Substitutions in an antibody against a GatB/YqeY domain

The surface that the antibody covered was mostly helical, with lysines and an arginine set among methionines, glycines and an alanine. It belonged to a GatB/YqeY domain-containing protein from Coriobacteriia, of which the sequence here may be a single domain.

Target sequence: EVTAQIKRTLKQTNETLEMSEKVGNNAERTENLREQVAVLESLLPQQVSGDELVALVEKTIAELGATSKKDMGRVMGALTAATNGNFDKPAAAKEVGSRLS

Starting antibody Fv: VH: EVQLQESGPSLVKPSQTLSLTCSVTGDSITSDIWSWIRKFPGNKLEYMGYISRSGSTYYHPSLKSRISITRDTSKNQYYLQLNSVTTEDTATYYCARDDYDYWGQGTSVTVSS VL: DIVLTQSPATLSVTPGDSVSLSCRASQSVYSYLHWYQQKSHESPRLLIKYADERASGIPSRFSGSGSGTDFTLSINSVETEDFGMYFCQQQFEQLDTFGGGTKLEIK

This is the structural model for those sequences.
Amino acid sequence: EVTAQIKRTLKQTNETLEMSEKVGNNAERTENLREQVAVLESLLPQQVSGDELVALVEKTIAELGATSKKDMGRVMGALTAATNGNFDKPAAAKEVGSRLS
Amino acid sequence: EVQLQESGPSLVKPSQTLSLTCSVTGDSITSDIWSWIRKFPGNKLEYMGYISRSGSTYYHPSLKSRISITRDTSKNQYYLQLNSVTTEDTATYYCARDDYDYWGQGTSVTVSS
Amino acid sequence: DIVLTQSPATLSVTPGDSVSLSCRASQSVYSYLHWYQQKSHESPRLLIKYADERASGIPSRFSGSGSGTDFTLSINSVETEDFGMYFCQQQFEQLDTFGGGTKLEIK
């Protein structure tokens, strides 16, 4: 419940930040919004990302015997199960896609 | 060339088990992933699940309590079992290779008293 | 679940017309979006895989475009054998989903 409220607030804050960056008329507000995003993110469980994600992708592909683009869904499903959905999905999609050709 | 052919009953009574067979030629069922898909009246397609190269399975969450996909590698066949059917399970059932480049011709199943 | 919304539901055209069919995903499927044709009493036929790659044996009048959430199937100069249902399907996540279809019919 608390985590869900933090995620909702984070989504709203990111939308406001994106608009503030696009308009570009108040650098102090934009920076304050970035700091708010960072604080909100620090209150959430850490998502699997970066080198940890790359290692998990390699392990998952090997365990599944995944070899081609048609295996994308199976790899993404296994990553979701391994992380309870808490991983950098865009980065994972890119990493998996580059390894499955 | 890969070919798939569904077989099974065309009429099943409510609460019974629907059992279908997919016979595969031109490819080994252990070398790819094999799926079941159904098309309801009104042209809605629903993915039901698959059996993987190793024999592990994945099922649509809404079907998980009553679906089973199995295979017999010596016959190069895989099977669909759907328990406790209702009239809402009336559909044309297809077997297909996971990337959906090869489909069976489909088998029409009606669930009716 | 990733929901695929196809529009229009029905498209009435004369042979020779060029048409575009839309598929919109509720979240990004990147390029993992496929298009199928299904004529009456036939099995689905793969037309386009991975958003823009024609499947083997598919005429060049069929083409696909898009990425992320918005995808288009284009048919240049519709022929009489093209009438039927068209479905999009995503294969980005483990649970595959299909769009509701667009019926292409003769005007």

Residues are numbered sequentially along each chain, not by an antibody convention. All the structures and binding outcomes described here were computed, and none was measured. Each trial altered the best design so far, called the incumbent, and was compared with it.

The first trial was light-chain Phe92Val, in CDR-L3. The phenylalanine had rested against the target's Met72, Met76, Lys89 and Ala93. The variant came out far behind in the prediction, and the starting design stayed. No reliable binding arrangement emerged. Valine is hydrophobic too, but was probably too short to span this patch.

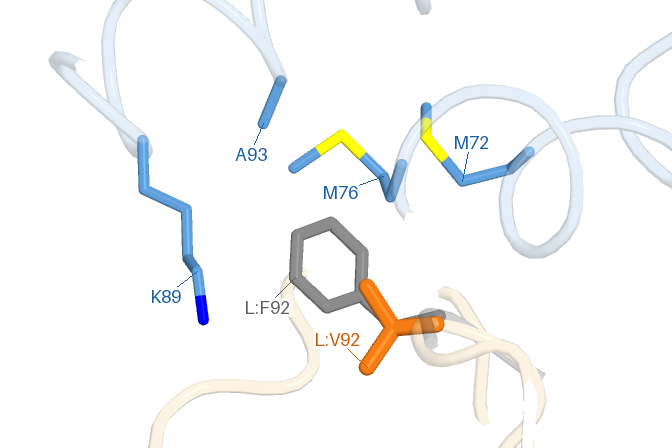
Light-chain Phe92Val is laid onto the earlier pose beside target Met72, Met76, Lys89 and Ala93, with the old side chain gray, the new one orange and target residues blue. Dashes in these pictures mark polar contacts in a single prediction; the discussion ignores those that don't recur across predictions.

Next came light-chain Gln94Glu, in the same loop. The glutamine had touched target Gly77 and shared a backbone-to-backbone hydrogen bond with target Gly73. This substitution was predicted to stabilize the complex and was carried forward. Glutamate made the same contacts, so these did not explain the gain. Plausibly it kept glutamine's shape while adding a negative charge near a positive surface.

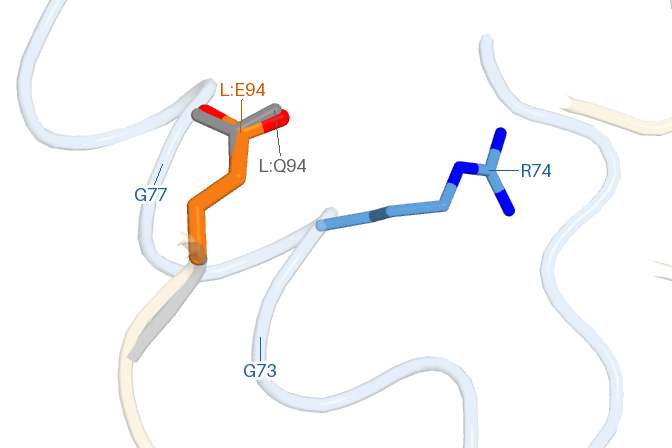
Light-chain Gln94Glu is shown with target Gly73, Arg74 and Gly77.

Light-chain Tyr32Trp enlarged a CDR-L1 ring that had lain against target Lys69 and Met72. It was predicted to destabilize the complex greatly and was dropped. Tryptophan touched target Met72 and Gly73 but not Lys69, and the antibody shifted. Heavy-chain Tyr47 gained a hydrogen bond to target Arg74, and heavy-chain Tyr50 and Ser52 met target Leu64. Meanwhile heavy-chain Ile33 left target Arg74, and light-chain Tyr30 left target Ala93. The larger ring may not have fitted the original arrangement.

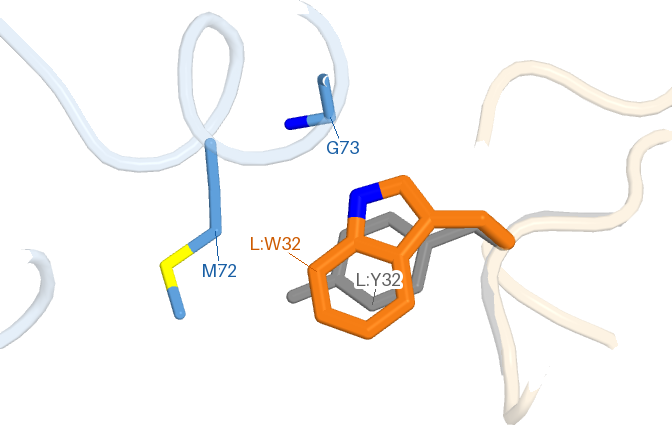
Light-chain Tyr32Trp is shown with target Met72 and Gly73, the old binder laid onto the new pose.

Light-chain Tyr32Phe removed only the hydroxyl from that ring beside target Lys69 and Met72. It came out behind in the prediction and was not kept. Phenylalanine contacted target Met72, Gly73 and Met76, and the antibody shifted again, gaining the same heavy-chain contacts. Light-chain Tyr30 lost target Ala93, and heavy-chain Asp99 lost a salt bridge to target Lys70. Since both replacements gave up target Lys69, tyrosine's size and hydroxyl together probably helped to set the pose.

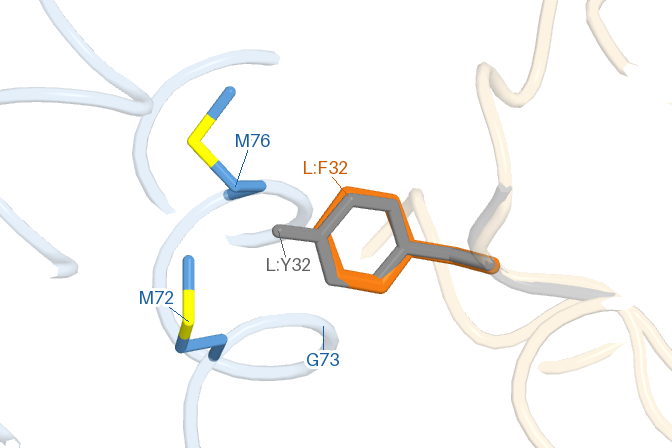
Light-chain Tyr32Phe is shown with target Met72, Gly73 and Met76, the old binder laid onto the new pose.

The fifth trial, light-chain Phe92Asp, put an acid in place of the ring that touched both target methionines, Lys89 and Ala93. The prediction left it far behind the incumbent, with no dependable pose. Any attraction to the lysine was probably outweighed by the lost packing and the cost of placing a charge against nonpolar side chains.

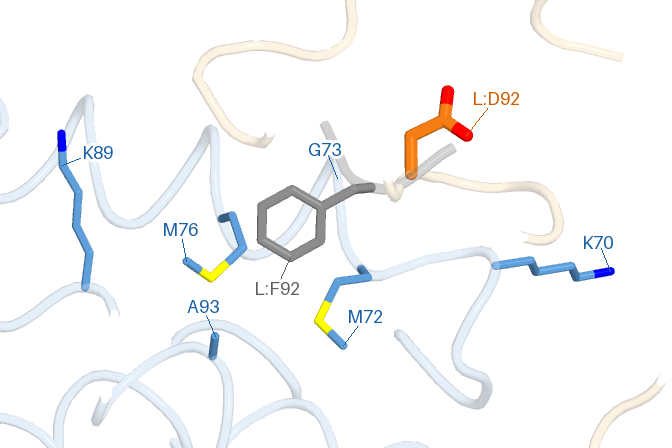
Light-chain Phe92Asp is shown with target residues including Met72, Met76, Lys89 and Ala93.

Light-chain Tyr30Asp replaced the CDR-L1 tyrosine that leaned on target Ala93. It was predicted to destabilize the complex severely, so the tyrosine stayed. Aspartate made no lasting contact with the target, and light-chain Phe92 lost its packing against target Lys89. The tyrosine may therefore have both covered the alanine and supported the contacts next to it.

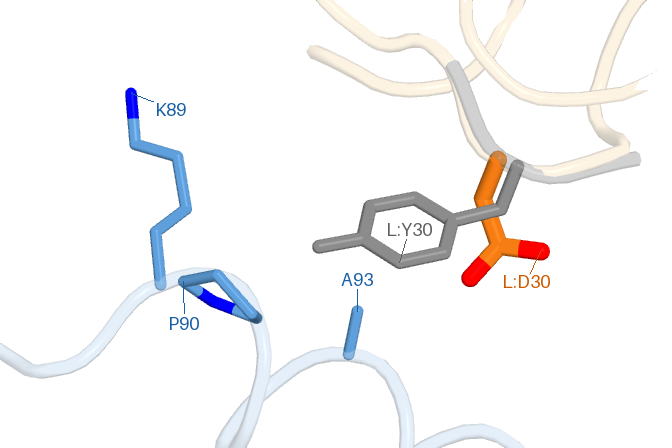
Light-chain Tyr30Asp is shown with target Lys89, Pro90 and Ala93.

Light-chain Glu94His changed the recently acquired glutamate, which bonded to the backbone of target Gly73 and lay against Gly77. This variant fell far behind in the prediction and could not be placed on the target with confidence. Histidine removed the negative charge, and its ring may have fitted poorly where the two backbones came close.

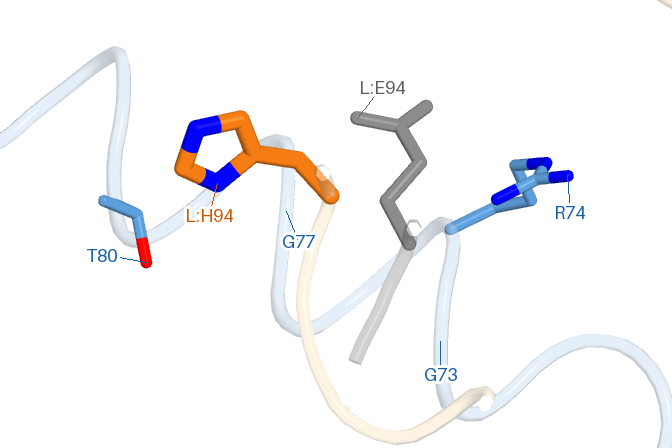
Light-chain Glu94His is shown with target Gly73, Arg74, Gly77 and Thr80.

In the eighth trial, light-chain Phe92Leu offered the target's methionine patch a branched side chain instead of a ring. A large destabilization of the complex was predicted, and the incumbent stood. The pose was uncertain, but the result suggested that even a fairly large hydrophobic residue could not replace a broad aromatic face.

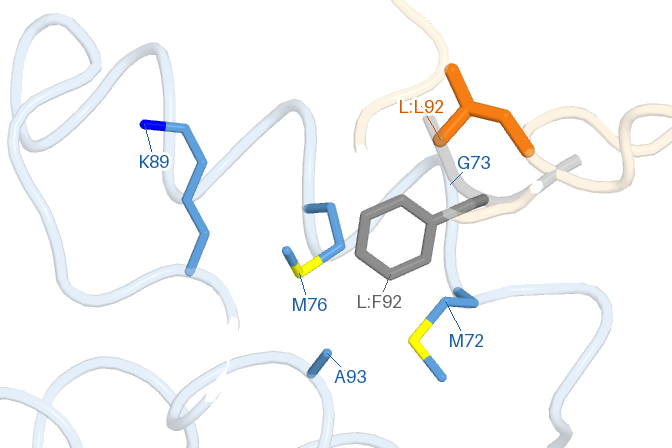
Light-chain Phe92Leu is shown with target Met72, Gly73, Met76, Lys89 and Ala93.

Light-chain Phe92Val was then tried again, taking the ring off the same patch in a design that now carried light-chain Glu94. Once more it came out far behind in the prediction, without a trustworthy pose. The glutamate apparently could not make up for the missing ring.

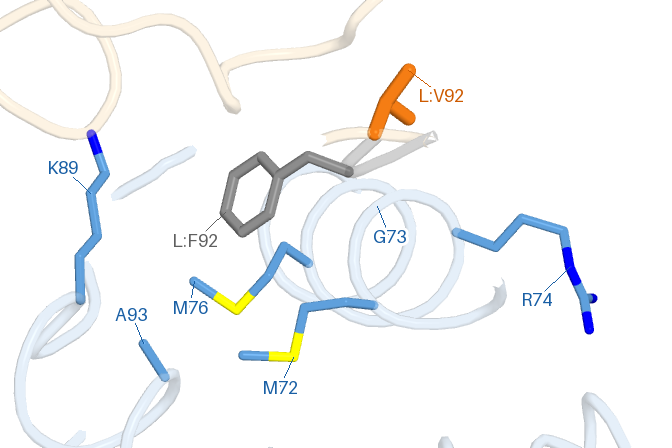
Light-chain Phe92Val is shown with target residues including Met72, Met76, Lys89 and Ala93.

Light-chain Phe92Pro exchanged that ring, with its contacts to target Met72, Met76, Lys89 and Ala93, for a small one tied into the backbone. It was predicted to destabilize the complex strongly and was discarded. No clear binding mode was found. Proline lacks phenylalanine's reach, and it may also have distorted CDR-L3.

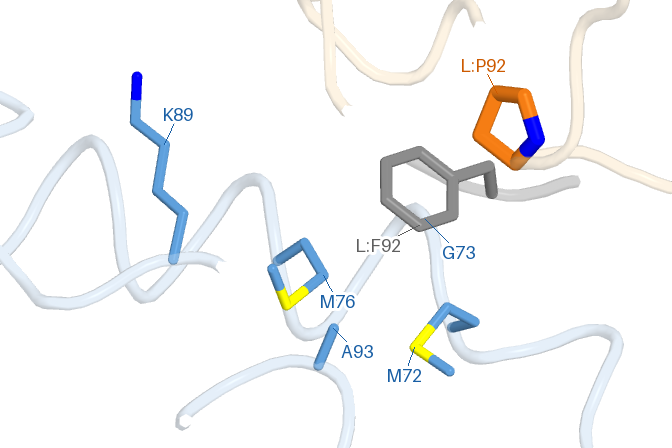
Light-chain Phe92Pro is shown with target Met72, Gly73, Met76, Lys89 and Ala93.

Light-chain Glu94Asp kept the charge beside target Gly73 and Gly77 but shortened the side chain by one carbon. The incumbent stayed far ahead in the prediction, and the variant had no reliable pose. Charge alone thus seemed insufficient. Glutamine and glutamate share a length, whereas aspartate holds its charge closer to the backbone, where it might have disturbed the loop.

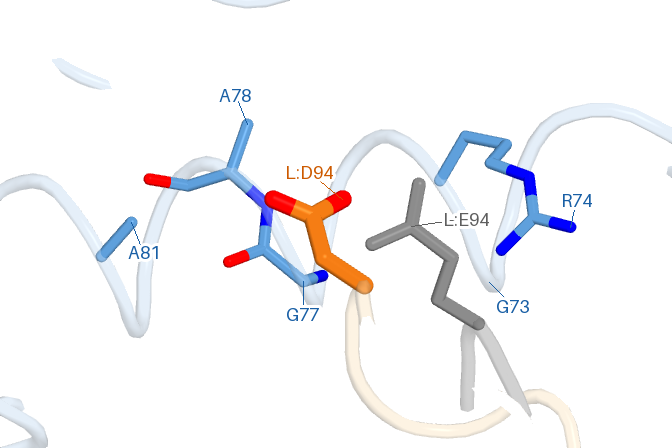
Light-chain Glu94Asp is shown with target Gly73, Arg74, Gly77, Ala78 and Ala81.

The twelfth trial, light-chain Tyr30Arg, put a long, positive side chain where tyrosine had covered target Ala93. It came out far behind in the prediction, and its placement remained unresolved. Like aspartate, arginine removed the aromatic ring, which was probably the shared problem. Nearby target lysines may also have repelled it.

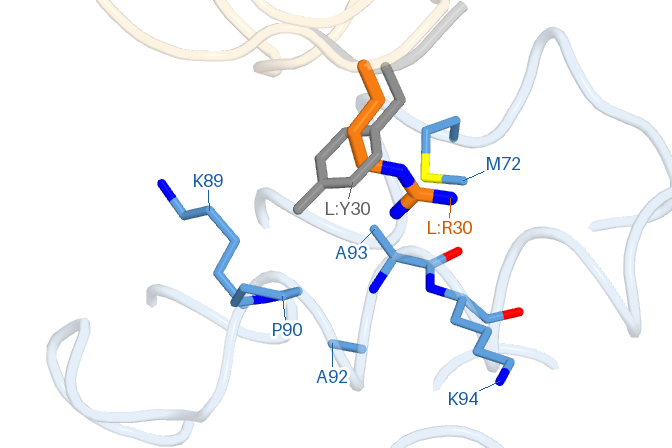
Light-chain Tyr30Arg is laid onto the earlier pose near target residues including Lys89, Pro90, Ala93 and Lys94.

Heavy-chain Tyr50Trp altered a CDR-H2 residue that lay against target Arg74. The substitution was predicted to destabilize the complex greatly and was not adopted. With no credible pose, there were no new contacts to interpret. Tryptophan often stacks well on arginine, but here its bulk may have been hard to accommodate.

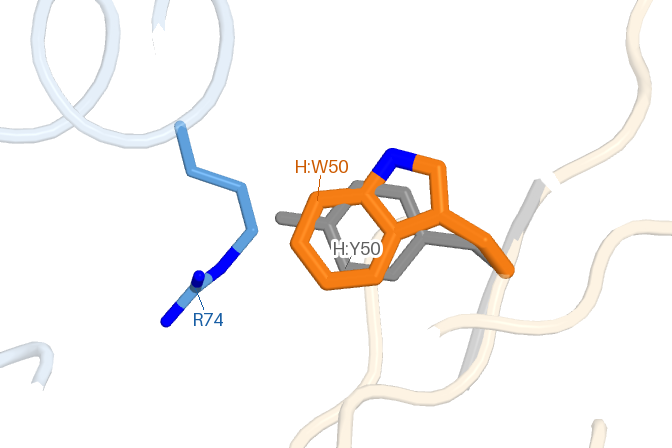
Heavy-chain Tyr50Trp is laid onto the earlier pose beside target Arg74.

Light-chain Tyr50Phe, in CDR-L2, changed a tyrosine that touched target Lys69 and hydrogen-bonded to the backbone of target Lys70. In the prediction it finished far behind the incumbent, with no well-defined pose. Phenylalanine lacks only the hydroxyl, so the loss of that hydrogen bond was the likeliest cause.

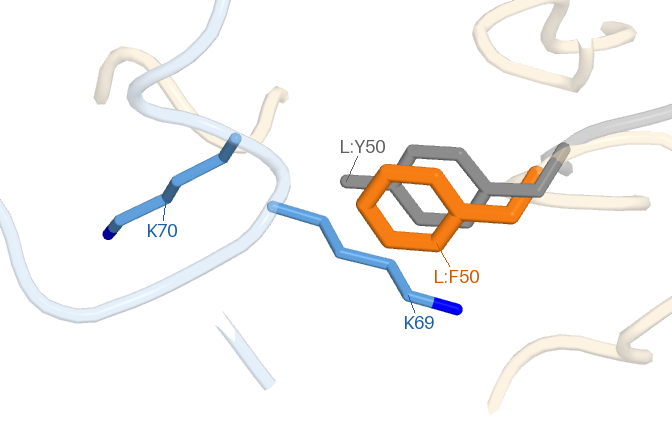
Light-chain Tyr50Phe is shown with target Lys69 and Lys70.

Light-chain Ser31Glu replaced a CDR-L1 serine that had no consistent contact with the target. The variant came out ahead in the prediction and became the incumbent. Glutamate formed a salt bridge with target Lys69, which already paired with light-chain Glu53. The longer, acidic side chain probably helped by adding an attraction without sacrificing an existing contact.

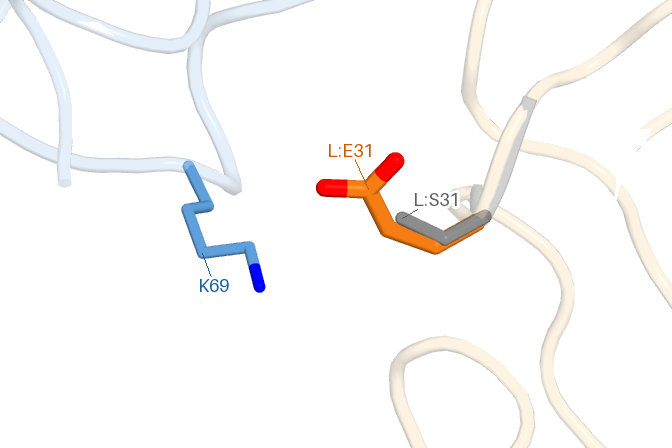
Light-chain Ser31Glu is shown with target Lys69.

Light-chain Phe92Leu was retried on this incumbent, whose phenylalanine still met target Met72, Met76, Lys89 and Ala93. It was predicted to destabilize the complex greatly and was rejected. Leucine reached only target Met72, and light-chain Glu94 lost a contact that it had by then made with target Arg74. This supported the inference that the ring's breadth was needed to span the patch.

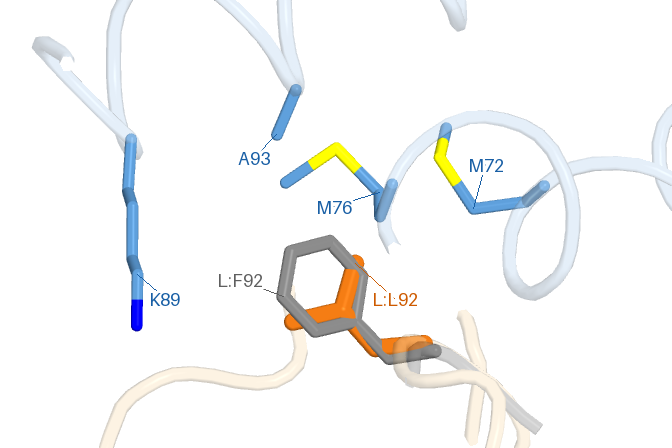
Light-chain Phe92Leu is shown with target Met72, Met76, Lys89 and Ala93.

The best design overall carried light-chain Ser31Glu/Gln94Glu and an unchanged heavy chain. It came out far ahead of the starting antibody in the prediction, although confidence in its modelled interface was only moderate.

Final antibody Fv: VH: EVQLQESGPSLVKPSQTLSLTCSVTGDSITSDIWSWIRKFPGNKLEYMGYISRSGSTYYHPSLKSRISITRDTSKNQYYLQLNSVTTEDTATYYCARDDYDYWGQGTSVTVSS VL: DIVLTQSPATLSVTPGDSVSLSCRASQSVYEYLHWYQQKSHESPRLLIKYADERASGIPSRFSGSGSGTDFTLSINSVETEDFGMYFCQQQFEELDTFGGGTKLEIK

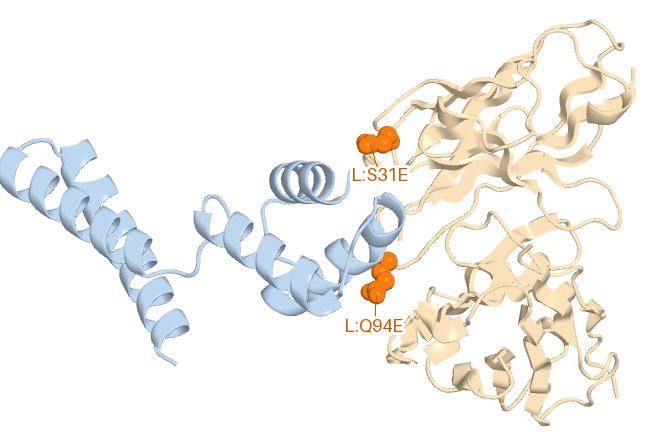
The whole final complex is shown with the target pale blue, the binder pale orange and the side chains that differ from the start as orange spheres.

Against this target, the predictions favored a set of light-chain aromatic residues: Phe92 across the target's methionine patch, Tyr30 on target Ala93, Tyr32 against target Lys69 and Met72, and Tyr50 with its hydroxyl available to the backbone of target Lys70. At heavy-chain position 50, beside target Arg74, they preferred tyrosine to tryptophan.

Around these rings they favored glutamate, at light-chain position 31 to reach target Lys69 and at light-chain position 94 beside target Gly73, Arg74 and Gly77. The modelled salt bridges from heavy-chain Asp32 and Arg53 and from light-chain Glu53 and Glu93 were present in both the starting and final designs, but those residues were never varied. The predictions argued against trading a contacting ring for a charged or smaller side chain, enlarging the tested tyrosines or removing their hydroxyls, and placing aspartate or histidine at light-chain position 94. Added negative charge was favored only when it came as glutamate and left the aromatic contacts intact.